# Fitting a Nanobody to a Greasy Helical Patch with Charged Edges

The target was the Ner winged helix-turn-helix DNA-binding domain-containing protein from Acetobacteraceae. The site considered here poses a familiar problem of recognition. Its center is hydrophobic, built from phenylalanine, methionine, isoleucine and alanine side chains on helices, while lysines and a glutamate lie around it and a small, polar loop interrupts it. A binder must cover the greasy surface, satisfy the polar groups beside it, and still fit closely. Nothing below was measured: the structures and the outcomes alike are predictions computed from models of the target and binder together.

Target sequence: MAQKPMGMHPEDIKAALRKMFGSLAAFSVMIGRDSRAVSKTIATPGYSVPIEREIAKALKVAVKAIWPDRYHSDGTPVSFVVPRIPTALRGSAHRQNEVAA

Starting nanobody sequence: EVQLVESGGGLVQPGGSLRLSCTASGMNFGTYMMGWYRQAPGNQRELAATIFGETYPYYADSVKGRFTISRDKNTVYLQMNSLKPEDTAVYYCHLVRSRSGGRVDDYWGQGTQVTVSS

Computed backbone of the complex, before any changes:
Amino acid sequence: MAQKPMGMHPEDIKAALRKMFGSLAAFSVMIGRDSRAVSKTIATPGYSVPIEREIAKALKVAVKAIWPDRYHSDGTPVSFVVPRIPTALRGSAHRQNEVAA
Amino acid sequence: EVQLVESGGGLVQPGGSLRLSCTASGMNFGTYMMGWYRQAPGNQRELAATIFGETYPYYADSVKGRFTISRDKNTVYLQMNSLKPEDTAVYYCHLVRSRSGGRVDDYWGQGTQVTVSS
Repeated sequence: MAQKPMGMHPEDIKAALRKMFGSLAAFSVMIGRDSRAVSKTIATPGYSVPIEREIAKALKVAVKAIWPDRYHSDGTPVSFVVPRIPTALRGSAHRQNEVAA
Repeated sequence: EVQLVESGGGLVQPGGSLRLSCTASGMNFGTYMMGWYRQAPGNQRELAATIFGETYPYYADSVKGRFTISRDKNTVYLQMNSLKPEDTAVYYCHLVRSRSGGRVDDYWGQGTQVTVSS
């Protein structure tokens, strides 16, 4: 049985983008986003599916091949429930990014 | 101060070709990203093509195979072949320089009109 594909290591994703565009910030601005948006997308599952797709397009690799754990087998994105960082009272927490699927 | 000087726009028939150029002055030699964005009337500005250094071109899907970006030092060129009426837009030269701390400086030219019409 073959092991589940590992995807790309975050440092390999960043290195490839830096080689092609100079920096993650330059790539972010090129795709019309805040200069930190690409870095946040790489670091945080569920932060931005549209930016994941832009990264995949730039690298000429399927988005699921980059992040197998962020996508279902049919290619649709996995929904991530992001717990609030001040989670001492989880029942009172408010969502910041993504609601449950 | 960085200045971008564009040339090469004009009127051309469908199927024709144009070559845009843009020269950056006030830059030290180095690696940075240059490219072309375009804006048709009533639309948002959109990427057409970029090149990082002299080696790494990147194209919007709408122009891939028809446009070729190249660069010689501080001058970027856009060869536009097989032009279509939907390529009609103002084309803006863009330069992106990365700074420390994850910041960028970016600069825009004044734009050059490309019109593709019978």

Residues are numbered sequentially along each chain, not by an antibody scheme. In the starting model, the binder's Met33 (CDR1) packed against target Phe21, Ala26 and Met30. Phe52 and Tyr56 (CDR2) covered the Lys19–Gly22 stretch, and Tyr58 reached Phe21, Met30 and Ala58. In CDR3, Ser98 hydrogen-bonded to Ser23 in the target's loop, and Val104 lay against Ala25, Ala26 and Val29. This design was the first baseline.

## Step 1: T50S and S98R

This step combined T50S in CDR2 with S98R in CDR3. The predicted effect was strongly negative, and the baseline stayed. Thr50 had packed on target Met30, and Ser98 had hydrogen-bonded to Ser23. With both mutations, the model no longer settled on a reliable placement for the binder, so no new contacts can be read. A long, charged arginine probably suited the small Ser23 loop poorly, but the pair was not separated here.

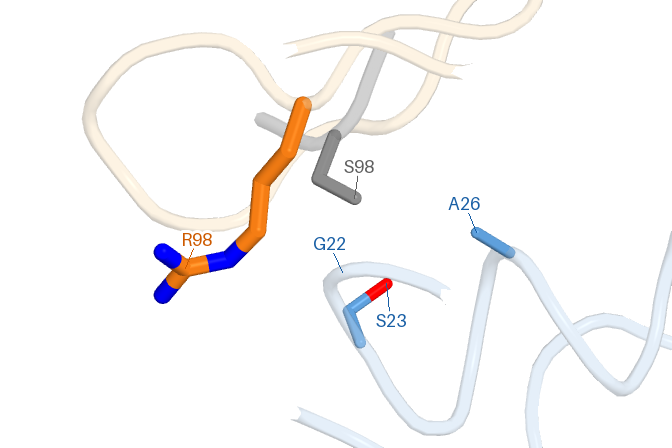
S98R in close-up, with the old side chain in gray, the new one in orange, and target Gly22, Ser23 and Ala26 in blue. Each close-up shows one of several predicted models, with close polar atoms joined by dashes; the description keeps to bonds found in a majority of the models.

## Step 2: T31I

A single CDR1 mutation, T31I, replaced a polar side chain with a greasy one. It brought a large predicted loss against the unchanged baseline and was not kept. Thr31 had made no steady contact with the target, and the variant gave no trustworthy pose. The contacts therefore do not explain the result.

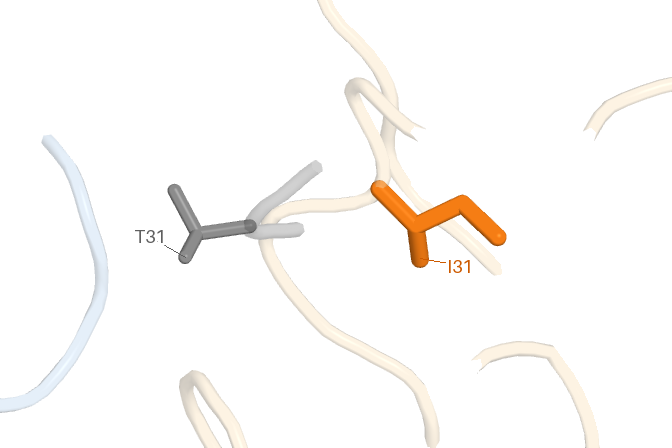
T31I in close-up, at a position with no target residue near enough to be drawn.

## Step 3: S98P

S98P returned to the CDR3 serine, this time alone. The predicted effect was again strongly negative, leaving the starting design as the baseline. Ser98's hydrogen bond to target Ser23 was the contact at stake, and no dependable pose replaced it. Proline's side chain cannot form such a bond, which may be part of the reason.

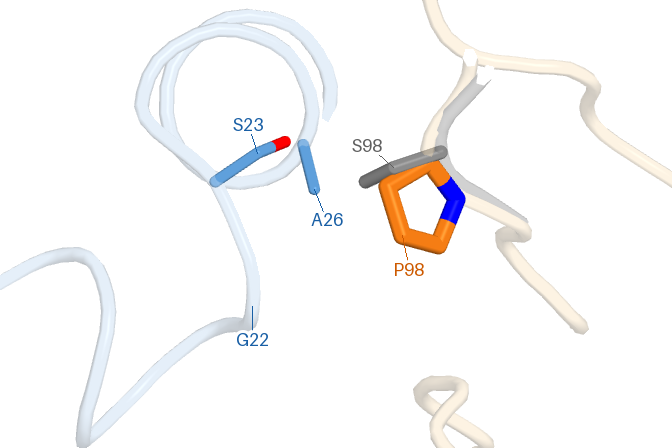
S98P in close-up, beside target Gly22, Ser23 and Ala26.

## Step 4: M33I, P57K, R103G and D106E

Four mutations came together: M33I in CDR1, P57K in CDR2, and R103G and D106E in CDR3. The result was a predicted gain, and all four entered the baseline. Ile33 kept Met33's packing on target Ala26 and Met30 but gave up Phe21. Lys57, Gly103 and Glu106 made only marginal contacts.

The binder also shifted. Thr50's side chain gained a hydrogen bond to the backbone of Met30, Phe52 reached Met30, and Tyr56 reached Phe21, while Tyr37 and Leu47 lost their contacts with Met30. The new placement may account for the gain, but no single mutation can be credited.

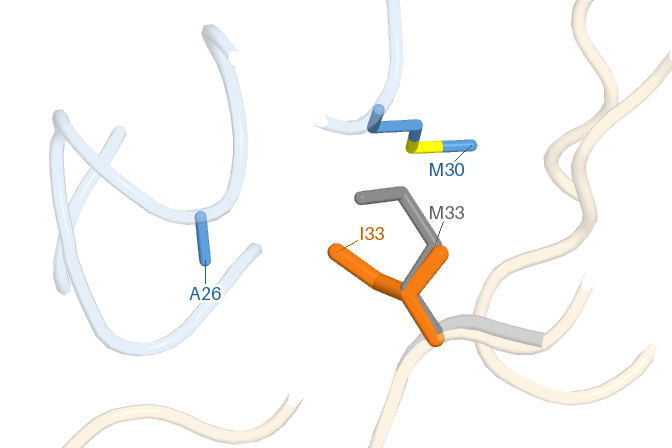
M33I in close-up, facing target Ala26 and Met30.

## Step 5: G30D

G30D put a negative charge into CDR1. It, too, gave a predicted gain over the step 4 design and was carried forward. Neither Gly30 nor Asp30 made a steady contact with the target, so the modeled interface offers no explanation. Because the mutation was made alone, the gain does belong to it.

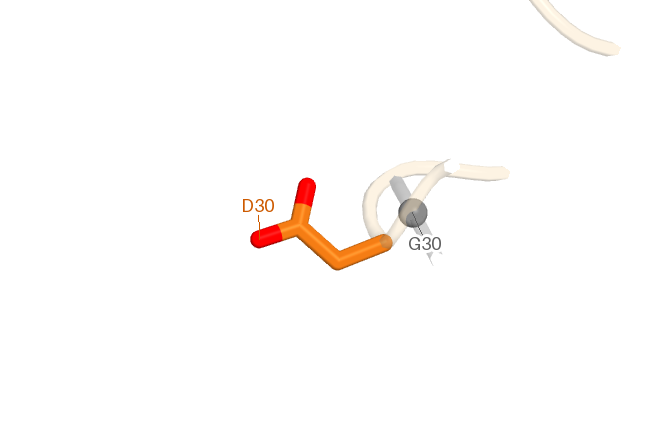
G30D in close-up, with no target residue near enough to be drawn.

## Step 6: T31I and F52G

T31I was tried again, now in the newer baseline and paired with F52G in CDR2. The pair produced a large predicted gain and became part of the baseline. Ile31 now packed on target Phe21, a contact Thr31 had lacked. Phe52 had covered Met20, Phe21 and Met30; Gly52 only grazed the last two.

Elsewhere, Ile33 gained Phe21 and Tyr56 gained target Ile31. Removing the bulky phenylalanine may have made room for this rearrangement. T31I had failed alone in the starting design, but both the background and the partner differed here, so neither mutation earns the credit by itself.

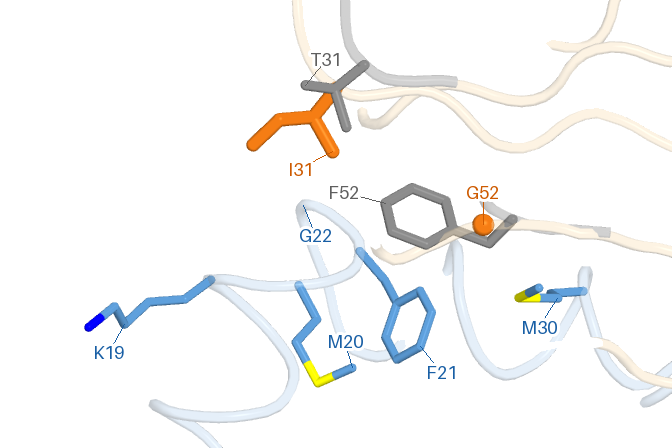
F52G and T31I in close-up, with target Lys19, Met20, Phe21, Gly22 and Met30.

## Step 7: I31V and I51N

I31V trimmed the new CDR1 side chain, while I51N placed a polar group in CDR2. Together they gave a predicted loss, and the step 6 design remained the baseline. Val31 still packed on target Phe21, residue 51 still only brushed Met30, and Leu47 gained a contact with target Ile31. The contact list does not account for the loss; a smaller side chain at 31 and a polar one at 51 are both possible causes.

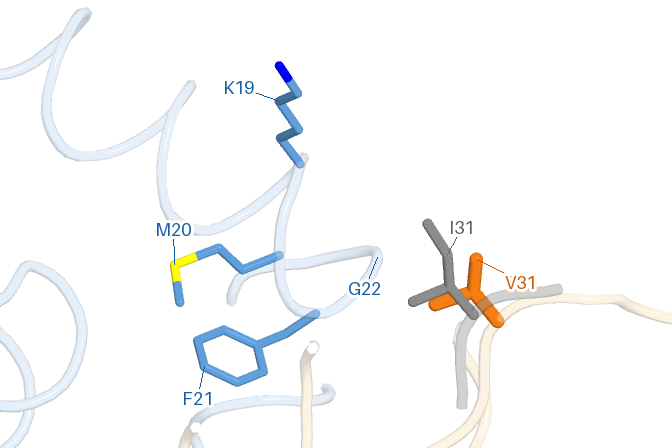
I31V in close-up, beside target Lys19, Met20, Phe21 and Gly22.

## Step 8: I33Y, T55Y, S98R and E106G

This set joined I33Y, T55Y, S98R and E106G. The predicted loss was large, and the baseline held. Ile33 had packed on target Phe21, Ala26 and Met30. Ser98 had by now touched Gly22 and hydrogen-bonded to both the side chain and the backbone of Ser23. Thr55 and Glu106 had been marginal. No credible pose emerged for the variant. Large side chains at the well-packed positions 33 and 98 are the likelier suspects, though the four were not separated.

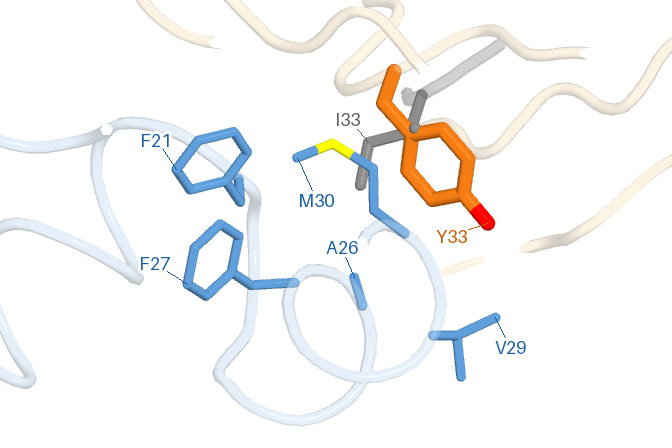
I33Y in close-up, facing target Phe21, Ala26, Phe27, Val29 and Met30.

## Step 9: K57P and Y58R

K57P and Y58R altered neighboring CDR2 residues. Their predicted effect was strongly negative, so neither was kept. Arg58 formed a salt bridge with target Glu54 and packed on Met30 and Ile31, where Tyr58 had packed on Ile31 and Glu54. Yet Pro57 lost the hydrogen bond that Lys57's backbone had made to the target's own Lys57. Thr50's bond to the Met30 backbone, Tyr56's contact with Ile31 and Ser98's with Gly22 went as well. The new salt bridge apparently did not repay these losses.

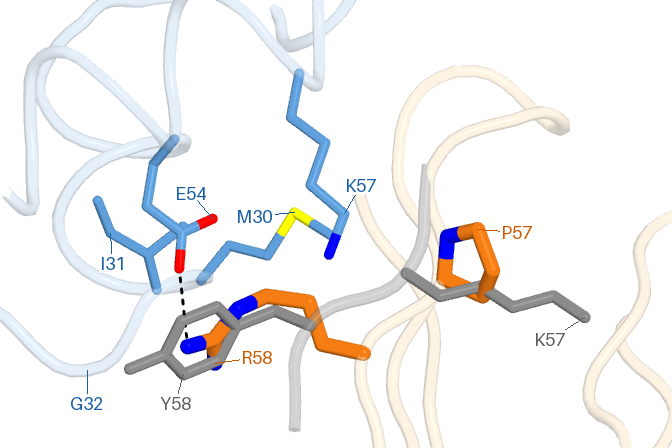
Y58R and K57P in close-up, with target Met30, Ile31, Gly32, Glu54 and Lys57.

## Step 10: I31P and G52Y

I31P and G52Y changed both positions from step 6. A large predicted loss followed, and the baseline was unchanged. Tyr52 packed on target Met20, Phe21 and Met30, and its side chain hydrogen-bonded to the Met20 backbone, far more than Gly52 had managed. But Pro31 lost Phe21, as did Ile33, and Tyr56 lost Ile31. The added contacts at 52 seem to have come at the expense of the packing around them.

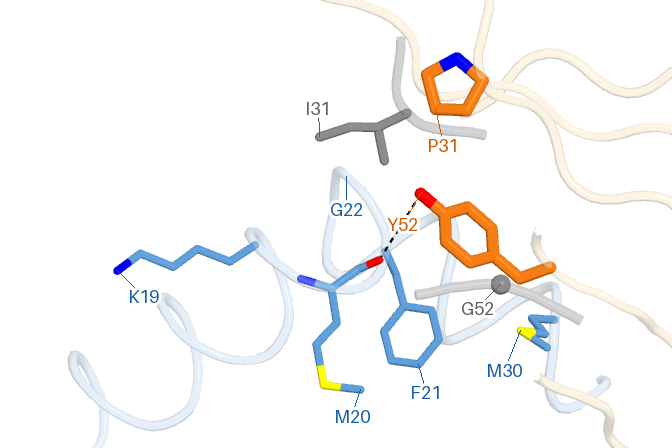
G52Y and I31P in close-up, with target Lys19, Met20, Phe21, Gly22 and Met30.

## Step 11: Y56F

Y56F removed a single hydroxyl group from CDR2. The prediction was essentially level with the baseline, which was retained. Phe56 kept all of Tyr56's packing, on target Phe21, Phe27, Met30, Ile31, Lys57 and Ala58, and lost only the hydrogen bond to Glu54. The aromatic ring probably mattered more here than the hydroxyl.

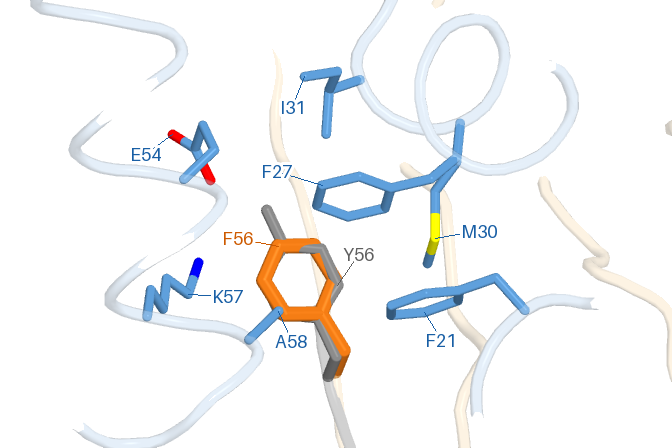
Y56F in close-up, surrounded by target Phe21, Phe27, Met30, Ile31, Glu54, Lys57 and Ala58.

## Step 12: I33L, T50H, G52R and G53M

I33L, T50H, G52R and G53M were introduced together. They gave a predicted loss, and the baseline stood. Leu33 preserved Ile33's contacts. His50 still packed on target Met30 but lost the bond to its backbone. Arg52 packed on Met20, Phe21 and Gly22 and hydrogen-bonded to the Lys19 backbone, while Met53 found no steady partner.

The pose moved: Tyr37 gained contacts with Met30 and Gly32, but Ile31 lost Phe21, and Tyr56 lost both Phe21 and Phe27. Bulk at 52 and 53 may have disturbed this aromatic packing.

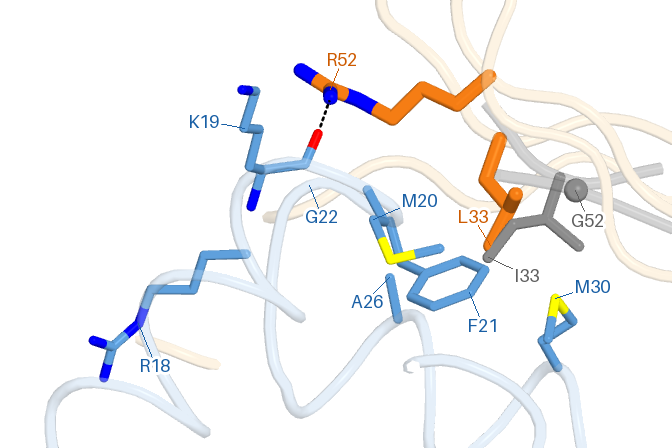
I33L and G52R in close-up, with target Arg18, Lys19, Met20, Phe21, Gly22, Ala26 and Met30.

## Step 13: G52L, Y56F, Y58G and V96L

This step combined G52L, Y56F and Y58G in CDR2 with V96L in CDR3. The predicted effect was strongly negative, and nothing was carried forward. The model gave no reliable pose. Y56F had been neutral alone, so the trouble more likely lay with the others. Y58G, for one, removed the aromatic ring that had packed on target Ile31 and Glu54.

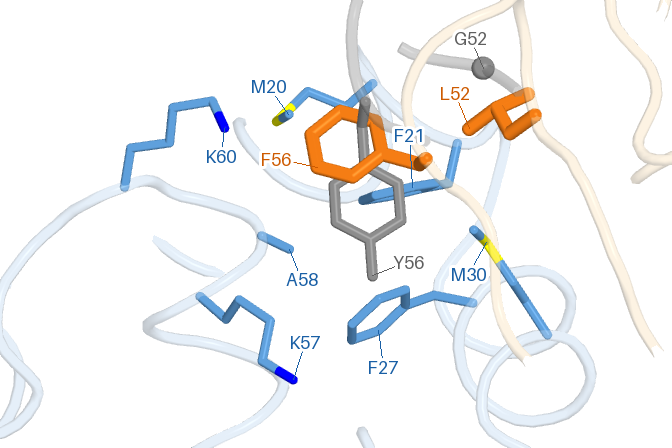
Y56F and G52L in close-up, with target Met20, Phe21, Phe27, Met30, Lys57, Ala58 and Lys60.

## Step 14: T55I, K57R, V96P and E106P

T55I, K57R, V96P and E106P came as a group. They caused a large predicted loss, and the baseline remained. Ile55 gained packing on target Lys60, and Pro96 on Val29. Against that, Arg57 lost the backbone hydrogen bond to target Lys57, Ser98 lost Gly22 and its bond to the Ser23 backbone, and Val104 lost Ala26. Two rigid prolines may have disturbed CDR3, though the group was not dissected.

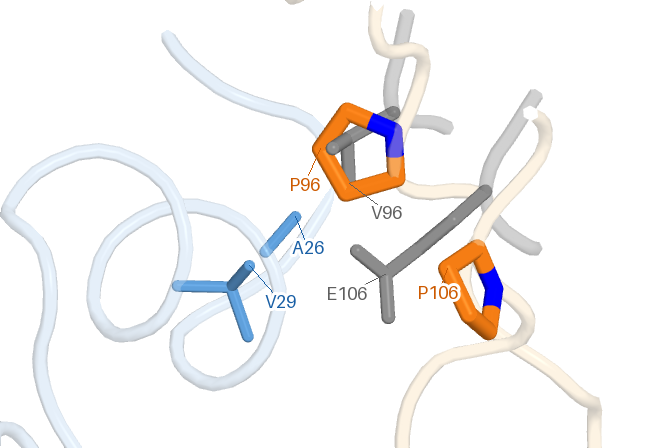
V96P and E106P in close-up, near target Ala26 and Val29.

## Step 15: I51W

I51W enlarged one CDR2 side chain. It gave a predicted loss and was not adopted. Ile51 had only brushed target Met30, and Trp51 made no steady contact. Leu47 gained Ile31 and Thr55 gained Lys60, but the binder's Ile31 lost Phe21. The bulk of tryptophan probably displaced its neighbors.

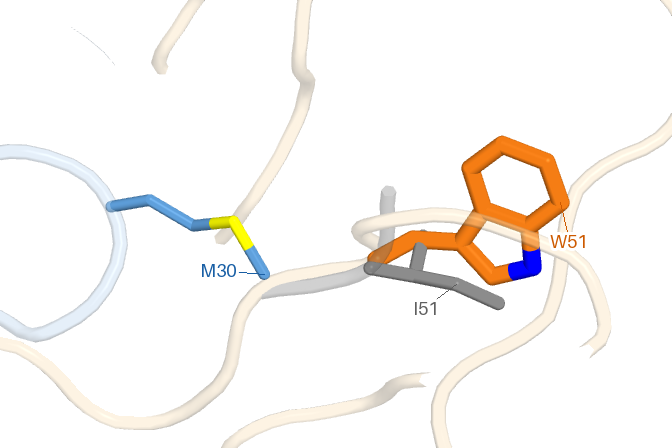
I51W in close-up, near target Met30.

## Step 16: E106R

E106R reversed a charge in CDR3. The predicted outcome was about the same, and the baseline was kept. Both side chains only skimmed target Val29, an uncharged residue, which may be why the reversal mattered so little.

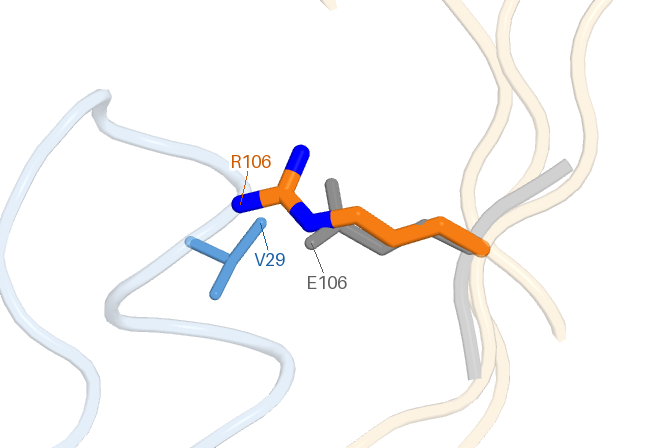
E106R in close-up, near target Val29.

## The best design and what this site wants

The best design was the one reached at step 6, with a large predicted gain over the start. It carried G30D, T31I, M33I, F52G, P57K, R103G and D106E.

Final nanobody sequence: EVQLVESGGGLVQPGGSLRLSCTASGMNFDIYIMGWYRQAPGNQRELAATIGGETYKYYADSVKGRFTISRDKNTVYLQMNSLKPEDTAVYYCHLVRSRSGGGVDEYWGQGTQVTVSS

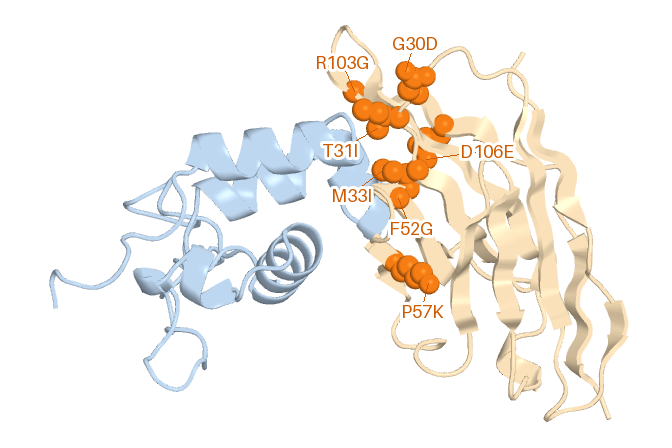
The whole final complex, with the target in pale blue, the binder in pale orange, and the side chains that differ from the start as orange spheres.

The predictions favor a binder that lays compact, greasy side chains on the helical patch. Isoleucines at 31 and 33 served Phe21, Ala26 and Met30, although T31I helped only in the later background, alongside F52G. An aromatic ring at 56 spanned the patch with or without its hydroxyl. Tyr58 sat beside Ile31 and Glu54, and both replacements tried there came in losing combinations.

Small, polar Ser98 is the clearest requirement at the Ser23 loop: proline alone was heavily penalized, and arginine failed in both of its combinations. Thr50 added a hydrogen bond to the Met30 backbone, and Lys57 contributed one through its own backbone; every change to either residue in the final background accompanied a loss. Val104 covered Ala25, Ala26 and Val29 and was never varied.

The predictions advise against bulk at 51, where tryptophan lost on its own, and probably at 52, where tyrosine, arginine and leucine all appeared in losing sets. Position 106 tolerated either charge. Asp30 helped without touching the target, a reminder that a contact list does not capture everything. The broader lesson is that a new contact, even a salt bridge, was predicted to be worth little when it disrupted the packing already in place.